Scientist: A phenylalanine on a helix of the DNA repair protein RecO, from Paracholeplasma, lies amid the site covered by this 67-residue minibinder.

The target sequence is MTKQISKGLIYKTQDYKESSKLLFVYTARGKQTLVAKGAKSLKSDLRFLSQYFTLIEFYDSEKTMFDLRGAQLIEPFEEIKKSYEHLKQVSVVLEIIDRIFIEDLPHDKLFELIVSFLSEVQPEIASMAISLKVLYALGYGLNFKGDHPLGFNLEHASVATIENKLPISLDLETTICLSQLYFMKKDDQIDLTEKARKQIWSLIKAFYQYHLDYNIKSI

The starting binder is MRRRRFDDDDDFEEAFWSDDDDGDSPLAEIIGELIAAADLSEEAKRRLARSPLGRRALAAYRRIRRR

In silico complex, binder last:
């Protein structure tokens, strides 16, 4: 007898009763809350998979809240968790999921992209790329087309050109880096200068603040 | 008339998951146009060339420059 098996990324946990946890999990069908009974017990096998920023597999009940059953650890992201800087970077993605995604936001291609990038791309680059690609999924796509580009304009989410005379939020060289991140595939290896890294993180934070009215704390 | 919905996974896939390895990628053309407008150093171009998308964008830039 085959049961429905789903993958989920734990983006938040919460202590629940004396020995249990609530796991807030992002899946292809949206956000769900799982009750991990006994997960705090030192003798529980659930203790190791009931962690922030952990990919698990479980029997899905197609509800928004249910008991965790059939749990398997898929990817603990242990190398990332050992680095404060890397964990802070991927926490940007988890914060966006937690605070911006509404609970009825199913999108299996976005879920697959998020998991594959976090698993296969360098953590900082993955986190930047995901944060930008999520904007497309939310209806705030970036437009890099334009004649005689001079840079990128935050407010219009588009290139600034000689013709449109929009203010320049990013210079053209950094705009090229932004476009690489926005369009990158998981086999791309993007290498950013320190200047570009700082400017792109600042732009991501400002973009979410201006367009989505949310101040990302992890940046 | 309604705002865009989240139900079009095919549009998202087309935007970001395309397996266009031929160098005729619309994404590479967009980036190539940006490169053509920039005065990038040789070091910056070498950094772009480290990735498949960057190499396709540089190829597109060379075609645009010849126009």
């Amino acid at each position: 007898m085959t049961k429905q098996i789903s993958k989920g990324l734990i983006y938040k946990t919460q202590d629940y009763k004396e020995s249990s946890k609530l796991l807030f999990v992002y899946t292809a069908r949206g956000k769900q809350t799982l009750v991990a009974k006994g997960a705090k017990s030192l003798k529980s096998d659930l203790r190791f998979l009931s962690q922030y920023f952990t990919l698990i597999e479980f029997y899905d009940s197609e509800k928004t809240m249910f008991d965790l059953r059939g749990a398997q650890l898929i990817e603990p992201f242990e190398e990332i968790k050992k680095s404060y800087e890397h964990l802070k970077q991927v926490s940007v993605v988890l914060e966006i999921i937690d605070r911006i995604f509404i609970e009825d936001l199913p999108h299996d291609k976005l879920f697959e992209l998020i998991v594959s990038f976090l698993s296969e791309v360098q953590p900082e680059i993955a986190s930047m790329a995901i944060s930008l690609k999520v904007l497309y999924a939310l209806g705030y796509g970036l437009n890099f087309k334009g004649d005689h580009p001079l840079g990128f304009n935050l407010e219009h989410a588009s290139v600034a050109t000689i013709e449109n005379k929009l203010p320049i939020s990013l210079d053209l060289e950094t705009t090229i880096c932004l476009s690489q991140l926005y369009f990158m595939k998981k086999d791309d290896q993007i290498d950013l200068t320190e200047k570009a890294r700082k400017q792109i993180w600042s732009l991501i934070k400002a973009f979410y603040q201006y367009h989505l009215d949310y101040n990302i704390k992890s940046i | 008339m309604r705002r865009r919905r989240f139900d079009d996974d095919d549009d998202f896939e087309e935007a970001f998951w395309s397996d266009d390895d031929d160098g005729d990628s619309p994404l590479a053309e967009i980036i190539g146009e940006l490169i053509a407008a920039a005065d990038l150093s040789e070091e910056a171009k070498r950094r772009l060339a480290r990735s498949p998308l960057g190499r396709r964008a540089l190829a597109a830039y060379r075609r645009i420059r010849r126009r």

What surrounds that ring?

Colleague: It is the target's Phe183, and the binder's Phe16, Leu27, Ile30, Ile31 and Leu53 all meet it. Every residue we number above 100 is the target's, and the rest are the binder's. All structures and binding outcomes here come from computation, not experiment. Each mutant is compared with the parent, the best design so far.

Scientist: Take leucine 34 to serine with leucine 40 to methionine. Leu34, in the binder's second helix, rests against Phe144, Pro149 and Ile176, and Leu40, in the following loop, against Glu173 and Ile176. How well does this mutant bind?

Colleague: Probably far less well, and no reliable binding position emerges. Small, polar serine may leave a hydrophobic patch uncovered, but methionine could share the blame.

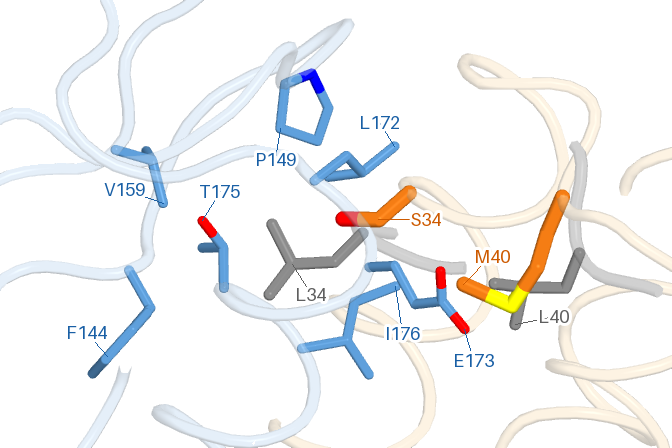
Leucine 34 to serine and leucine 40 to methionine near Phe144, Pro149 and Ile176, with old side chains gray, new ones orange and target residues blue. Each close-up shows one of several predicted models, with close polar atoms joined by dashes; only those that persist from model to model count as bonds in the text.

Scientist: What is the expected outcome of isoleucine 30 to proline with isoleucine 64 to alanine? Ile30, in the second helix, touches Phe144, Lys145 and Phe183. Ile64, in the fourth, has no lasting target contact.

Colleague: Probably greatly diminished binding, with no dependable placement. Proline lacks the backbone hydrogen a helix needs and may distort it, though losing Ile64 could also weaken the fold.

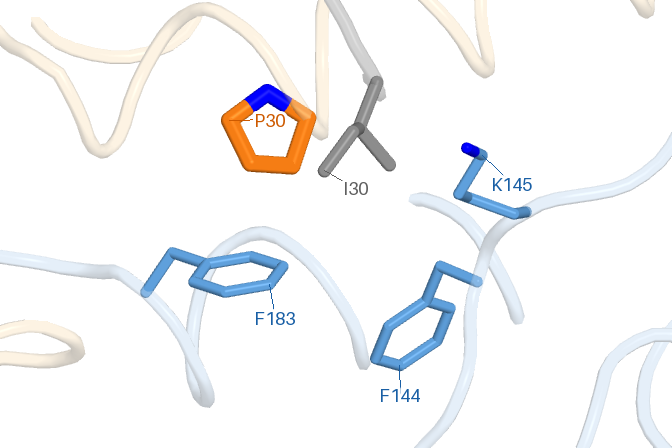
Isoleucine 30 to proline, with the target's Phe144, Lys145 and Phe183.

Scientist: Asp9, in the first helix, hydrogen-bonds to His107, touches Lys109 and sits near the negative Asp108. Leu48, in the third, meets Gln180. With aspartate 9 to glutamate and leucine 48 to alanine, should we expect improvement?

Colleague: No, expect no meaningful change. Glu9 holds no lasting contact and Ala48 only grazes Gln180. The binder's Phe12 trades His107, Lys109 and Leu110 for Phe183, while Glu13 reaches Tyr136 and Ala15 forms a backbone hydrogen bond to Lys185. Gains may offset losses.

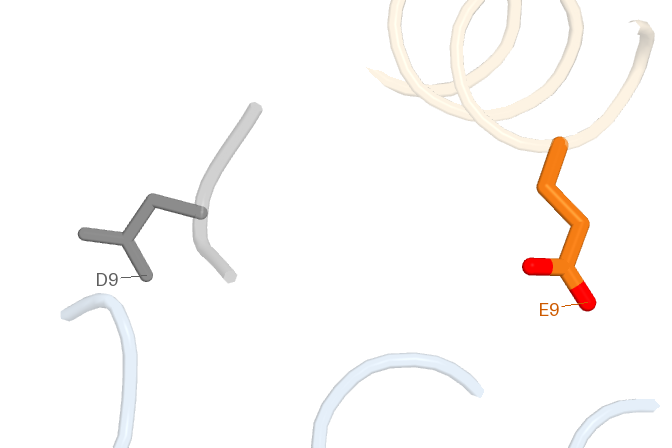
Aspartate 9 to glutamate, with the old binder laid onto the new pose and no target residue close enough to draw.

Scientist: Glu33, in the second helix, just brushes Pro149, and Ala38, in the loop beyond, lies against Leu172. Does glutamate 33 to serine with alanine 38 to valine compromise recognition?

Colleague: Yes, predicted recognition is badly compromised, and the complex becomes uncertain. Branched valine may crowd a spot that suits alanine, or serine may destabilize the helix.

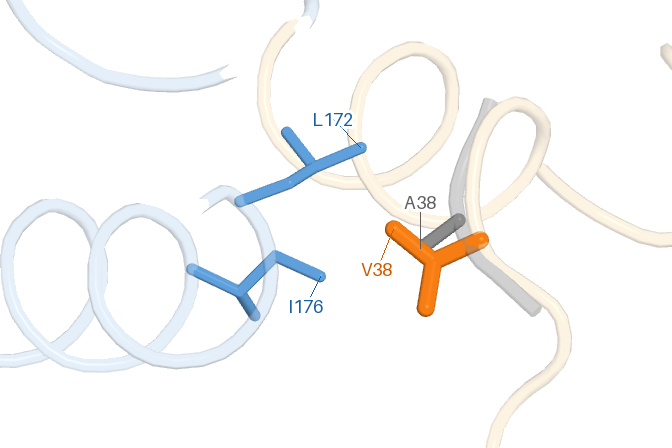
Alanine 38 to valine, with the target's Leu172 and Ile176.

Scientist: Ser18, in the loop after the first helix, makes a backbone hydrogen bond to Lys185. After serine 18 to asparagine, how well does the binder bind?

Colleague: Probably about as well as before. Asn18 hardly reaches Lys185, so that bond seems dispensable.

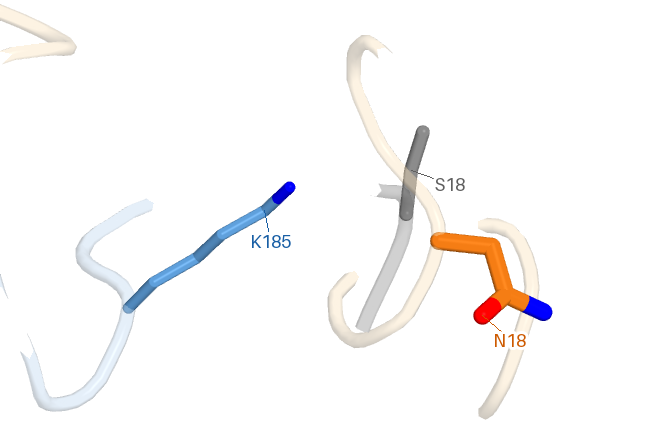
Serine 18 to asparagine, beside the target's Lys185.

Scientist: Ile35, in the second helix, leans on Ile176, as does Leu40. What is expected from isoleucine 35 to phenylalanine with leucine 40 to valine?

Colleague: Probably much weaker binding, without a trustworthy pose. A bulky ring and a shorter side chain could each spoil the fit around Ile176.

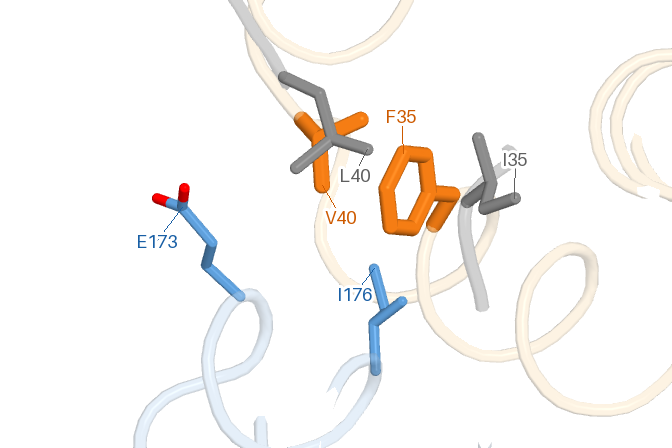
Isoleucine 35 to phenylalanine and leucine 40 to valine near Glu173 and Ile176, with the mutant laid onto the parent's pose.

Scientist: If we introduced only isoleucine 35 to leucine at that Ile176 contact, should we expect improvement?

Colleague: No, expect a steep decline, with no convincing placement. Leucine matches isoleucine in size and greasiness but branches farther from the backbone, so this position apparently depends on shape. That could apply to phenylalanine too.

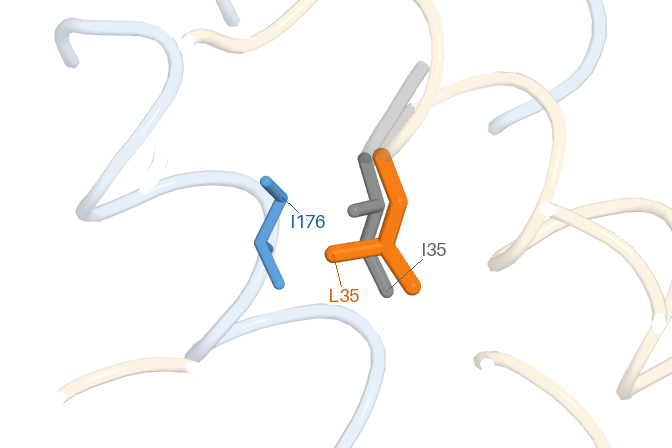
Isoleucine 35 to leucine, beside the target's Ile176.

Scientist: Leu53, in the fourth helix, touches Phe183 and makes a backbone hydrogen bond to Asp188. Does leucine 53 to isoleucine compromise recognition?

Colleague: No, predicted recognition is essentially unaffected. Ile53 keeps both interactions and also lies against Gln180, Met184 and Asp188. This spot seems less particular about shape, and the extra contacts bring no evident benefit.

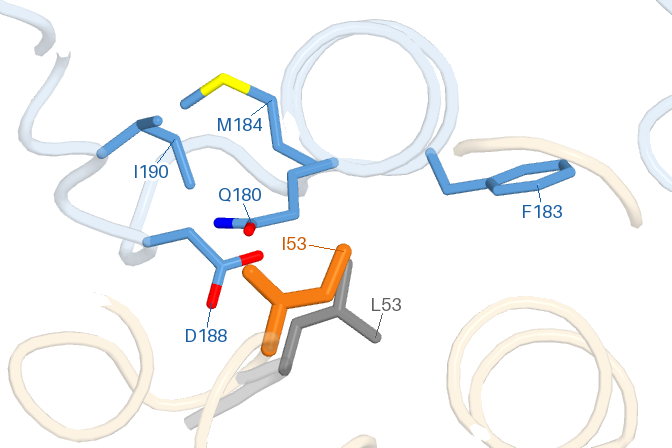
Leucine 53 to isoleucine, with the target's Gln180, Phe183, Met184 and Asp188.

Scientist: Ile30 spans Phe144, Lys145 and Phe183, and Arg47, in the third helix, touches Thr193. After isoleucine 30 to valine with arginine 47 to lysine, how is binding?

Colleague: Probably far poorer, and the binder cannot be placed with confidence. Valine may be too short to bridge the two rings. Both mutants at position 30 suggest a need for isoleucine, but each carries a second edit.

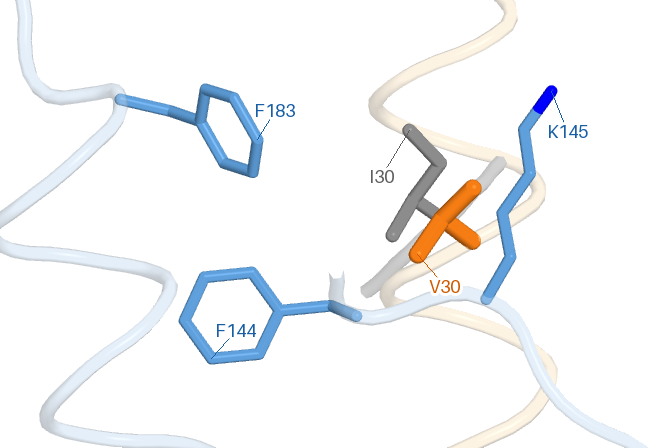
Isoleucine 30 to valine, with the target's Phe144, Lys145 and Phe183.

Scientist: Phe12, in the first helix, nestles among His107, Lys109, Leu110, Leu113, Tyr136 and Ala137. What is the expected outcome of phenylalanine 12 to glutamate?

Colleague: Probably greatly improved binding, and this mutant becomes the parent. Glu12 forms a salt bridge with Lys145, on another part of the site. Glu13 meets Tyr136, and Ala15 and Phe16 gain backbone hydrogen bonds to Lys185. Asp9 leaves His107, Lys109 and the repelling Asp108. The helix seems to resettle, so the benefit may extend beyond the charge pair.

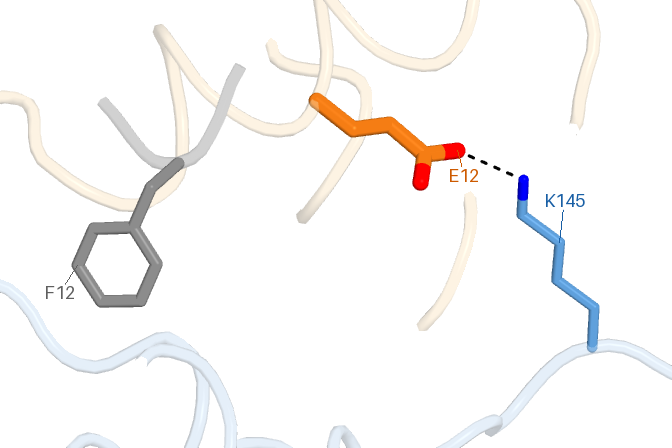
Phenylalanine 12 to glutamate near the target's Lys145, with the old binder laid onto the new pose.

Scientist: Asp10, in the first helix, has no lasting contact, and Asp19, in the following loop, skims Lys185 and Lys186. With aspartate 10 to glutamate and aspartate 19 to leucine, should we expect improvement?

Colleague: Yes, improvement is expected, and both edits join the parent. Glu10 still holds no steady contact. Leu19 meets Leu113 and Ser116, and its backbone hydrogen-bonds to that of Lys186. The binder's Asp20 gains a salt bridge with Lys186, though near the negative Asp187, and Ser51 bonds to the Gln189 backbone. A better-seated loop is plausible, but neither edit is tested alone.

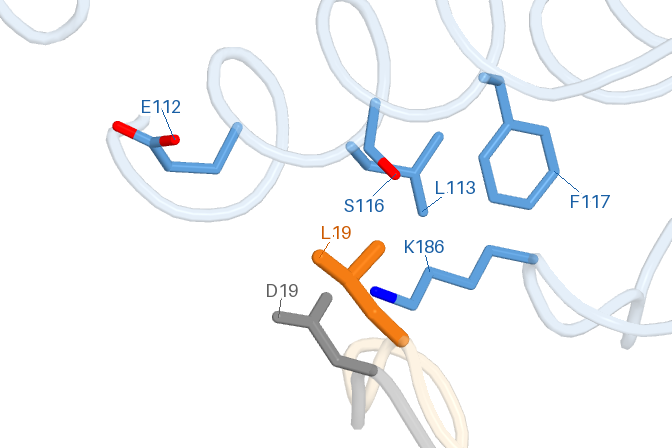
Aspartate 19 to leucine, with the target's Leu113, Ser116 and Lys186.

Scientist: Glu12 pairs with Lys145, and Arg50, in the third helix, with Asp191. Does glutamate 12 to arginine with arginine 50 to glutamine compromise recognition?

Colleague: Yes, predicted recognition is compromised. Arg12 puts a positive charge beside Lys145, Gln50 only brushes Gln189 and Asp191, and Ser51 loses its bond to Gln189. Losing the salt bridges probably hurts, though their shares cannot be separated.

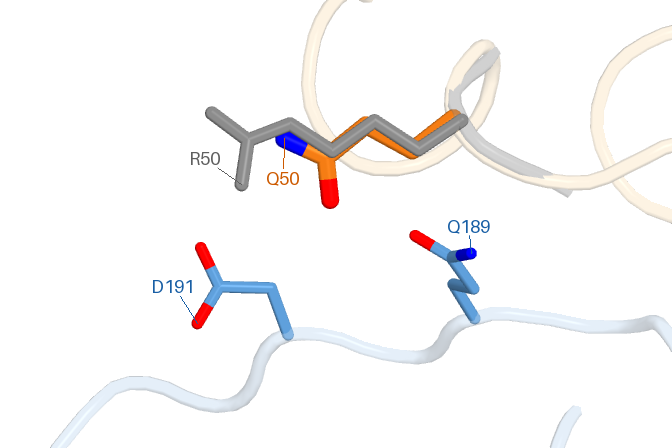
Arginine 50 to glutamine, with the target's Gln189 and Asp191.

Scientist: Leu40 still lies against Glu173 and Ile176. After leucine 40 to lysine alone, how well does the binder bind?

Colleague: Probably far less well. Lys40 scarcely reaches either residue and forms no salt bridge with Glu173. Ile35 loses Ile176, and the hydrogen bonds of Phe16 and Ser51 go too. With the methionine and valine mutants, this suggests that leucine's fit steadies the wider interface.

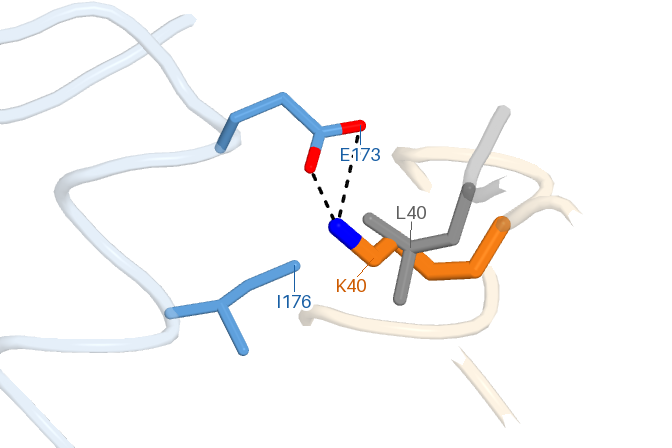
Leucine 40 to lysine, with the target's Glu173 and Ile176.

Scientist: Phe16, in the first helix, sits among Lys133, Tyr136, Tyr182 and Phe183, with its backbone bonded to Lys185. What is expected from phenylalanine 16 to aspartate?

Colleague: Probably severely diminished binding, with no credible pose. A short, charged side chain is likely a poor filling for this largely aromatic pocket.

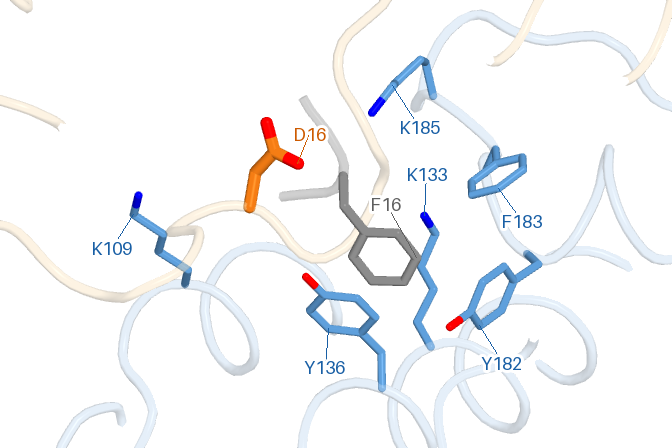
Phenylalanine 16 to aspartate near Lys133, Tyr136, Tyr182 and Phe183, with the mutant laid onto the parent's pose.

Scientist: If we introduced phenylalanine 16 to tryptophan in that same pocket, should we expect improvement?

Colleague: No, expect a large decline. Trp16 keeps the aromatic neighbors and hydrogen-bonds to the Tyr182 backbone, but loses Lys133 and Lys185. The Glu12 salt bridge and Ala15's hydrogen bond also disappear. The larger ring probably displaces the helix, so size matters as well as aromatic character.

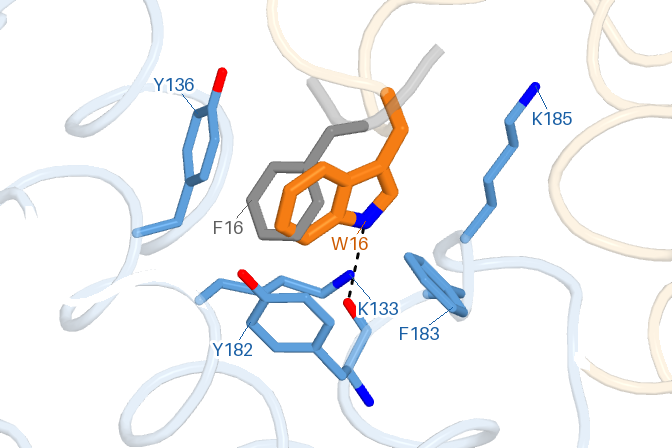
Phenylalanine 16 to tryptophan, with the target's Lys133, Tyr136, Tyr182, Phe183 and Lys185.

Scientist: Back at Leu53, which meets Phe183 and bonds to Asp188, does leucine 53 to methionine compromise recognition?

Colleague: No, the prediction is about level. Met53 exchanges Phe183 for Lys185 and keeps the backbone bond to Asp188. That bond persists with all three side chains, which may explain the tolerance.

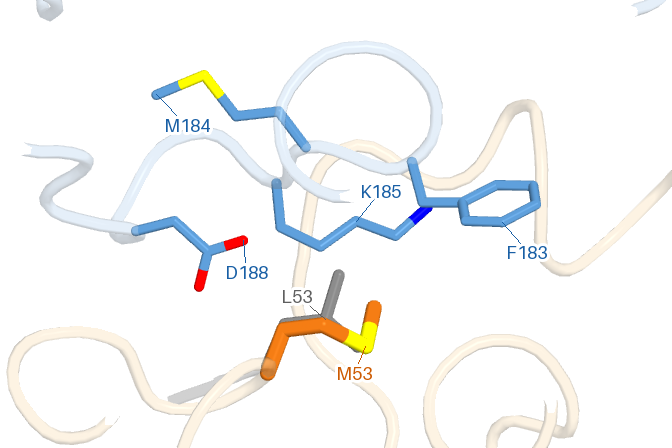
Leucine 53 to methionine, with the target's Phe183, Lys185 and Asp188.

Scientist: Leu19 touches Leu113 and Ser116 and bonds to the Lys186 backbone. After leucine 19 to glutamine, how is binding?

Colleague: Probably about the same, so the parent stays. Gln19 leaves Leu113 and Ser116 but lies along Lys186 and hydrogen-bonds to its backbone. Phe16 loses its bond to Lys185, and Asp20 loses both its salt bridge and its repulsion. Leucine's hydrophobic contact therefore seems optional, and holding Lys186 may matter more.

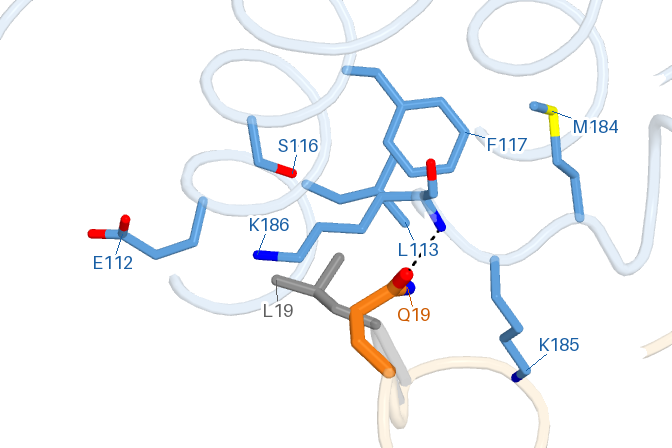
Leucine 19 to glutamine, with the target's Leu113, Ser116 and Lys186.

Scientist: Which design comes out best overall?

Colleague: The one carrying aspartate 10 to glutamate, phenylalanine 12 to glutamate and aspartate 19 to leucine. It is predicted to bind far better than the start, with a confidently modelled interface. Its Trp17 covers the patch that Phe12 originally occupied, which may be why that ring can be spared.

Its sequence is MRRRRFDDDEDEEEAFWSLDDDGDSPLAEIIGELIAAADLSEEAKRRLARSPLGRRALAAYRRIRRR

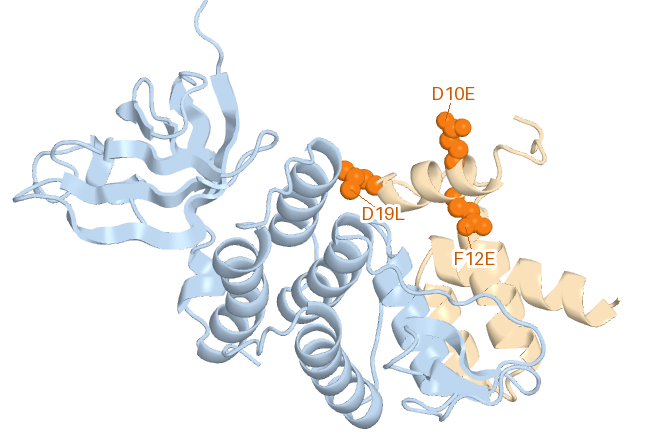
The final complex, with the target pale blue, the binder pale orange and side chains that differ from the start as orange spheres.

Scientist: So what does this target want from a binder?

Colleague: The predictions favor closely fitted hydrophobic side chains: Phe16 in the pocket of Tyr136, Tyr182 and Phe183, and Ile35 and Leu40 against Ile176. They also point to keeping Ile30 and Leu34 over Phe144, and a small Ala38 by Leu172, though that evidence comes from paired edits.

Around that core they favor glutamate at 12 facing Lys145, probably arginine at 50 facing Asp191, and hydrogen bonds along Lys185 to Gln189. Positions 18, 19 and 53 allow some variety. They disfavor charge at 16 or 40, a larger ring at 16, and probably a positive residue at 12 or proline in the second helix. At 35, even a change of branching is predicted to be costly.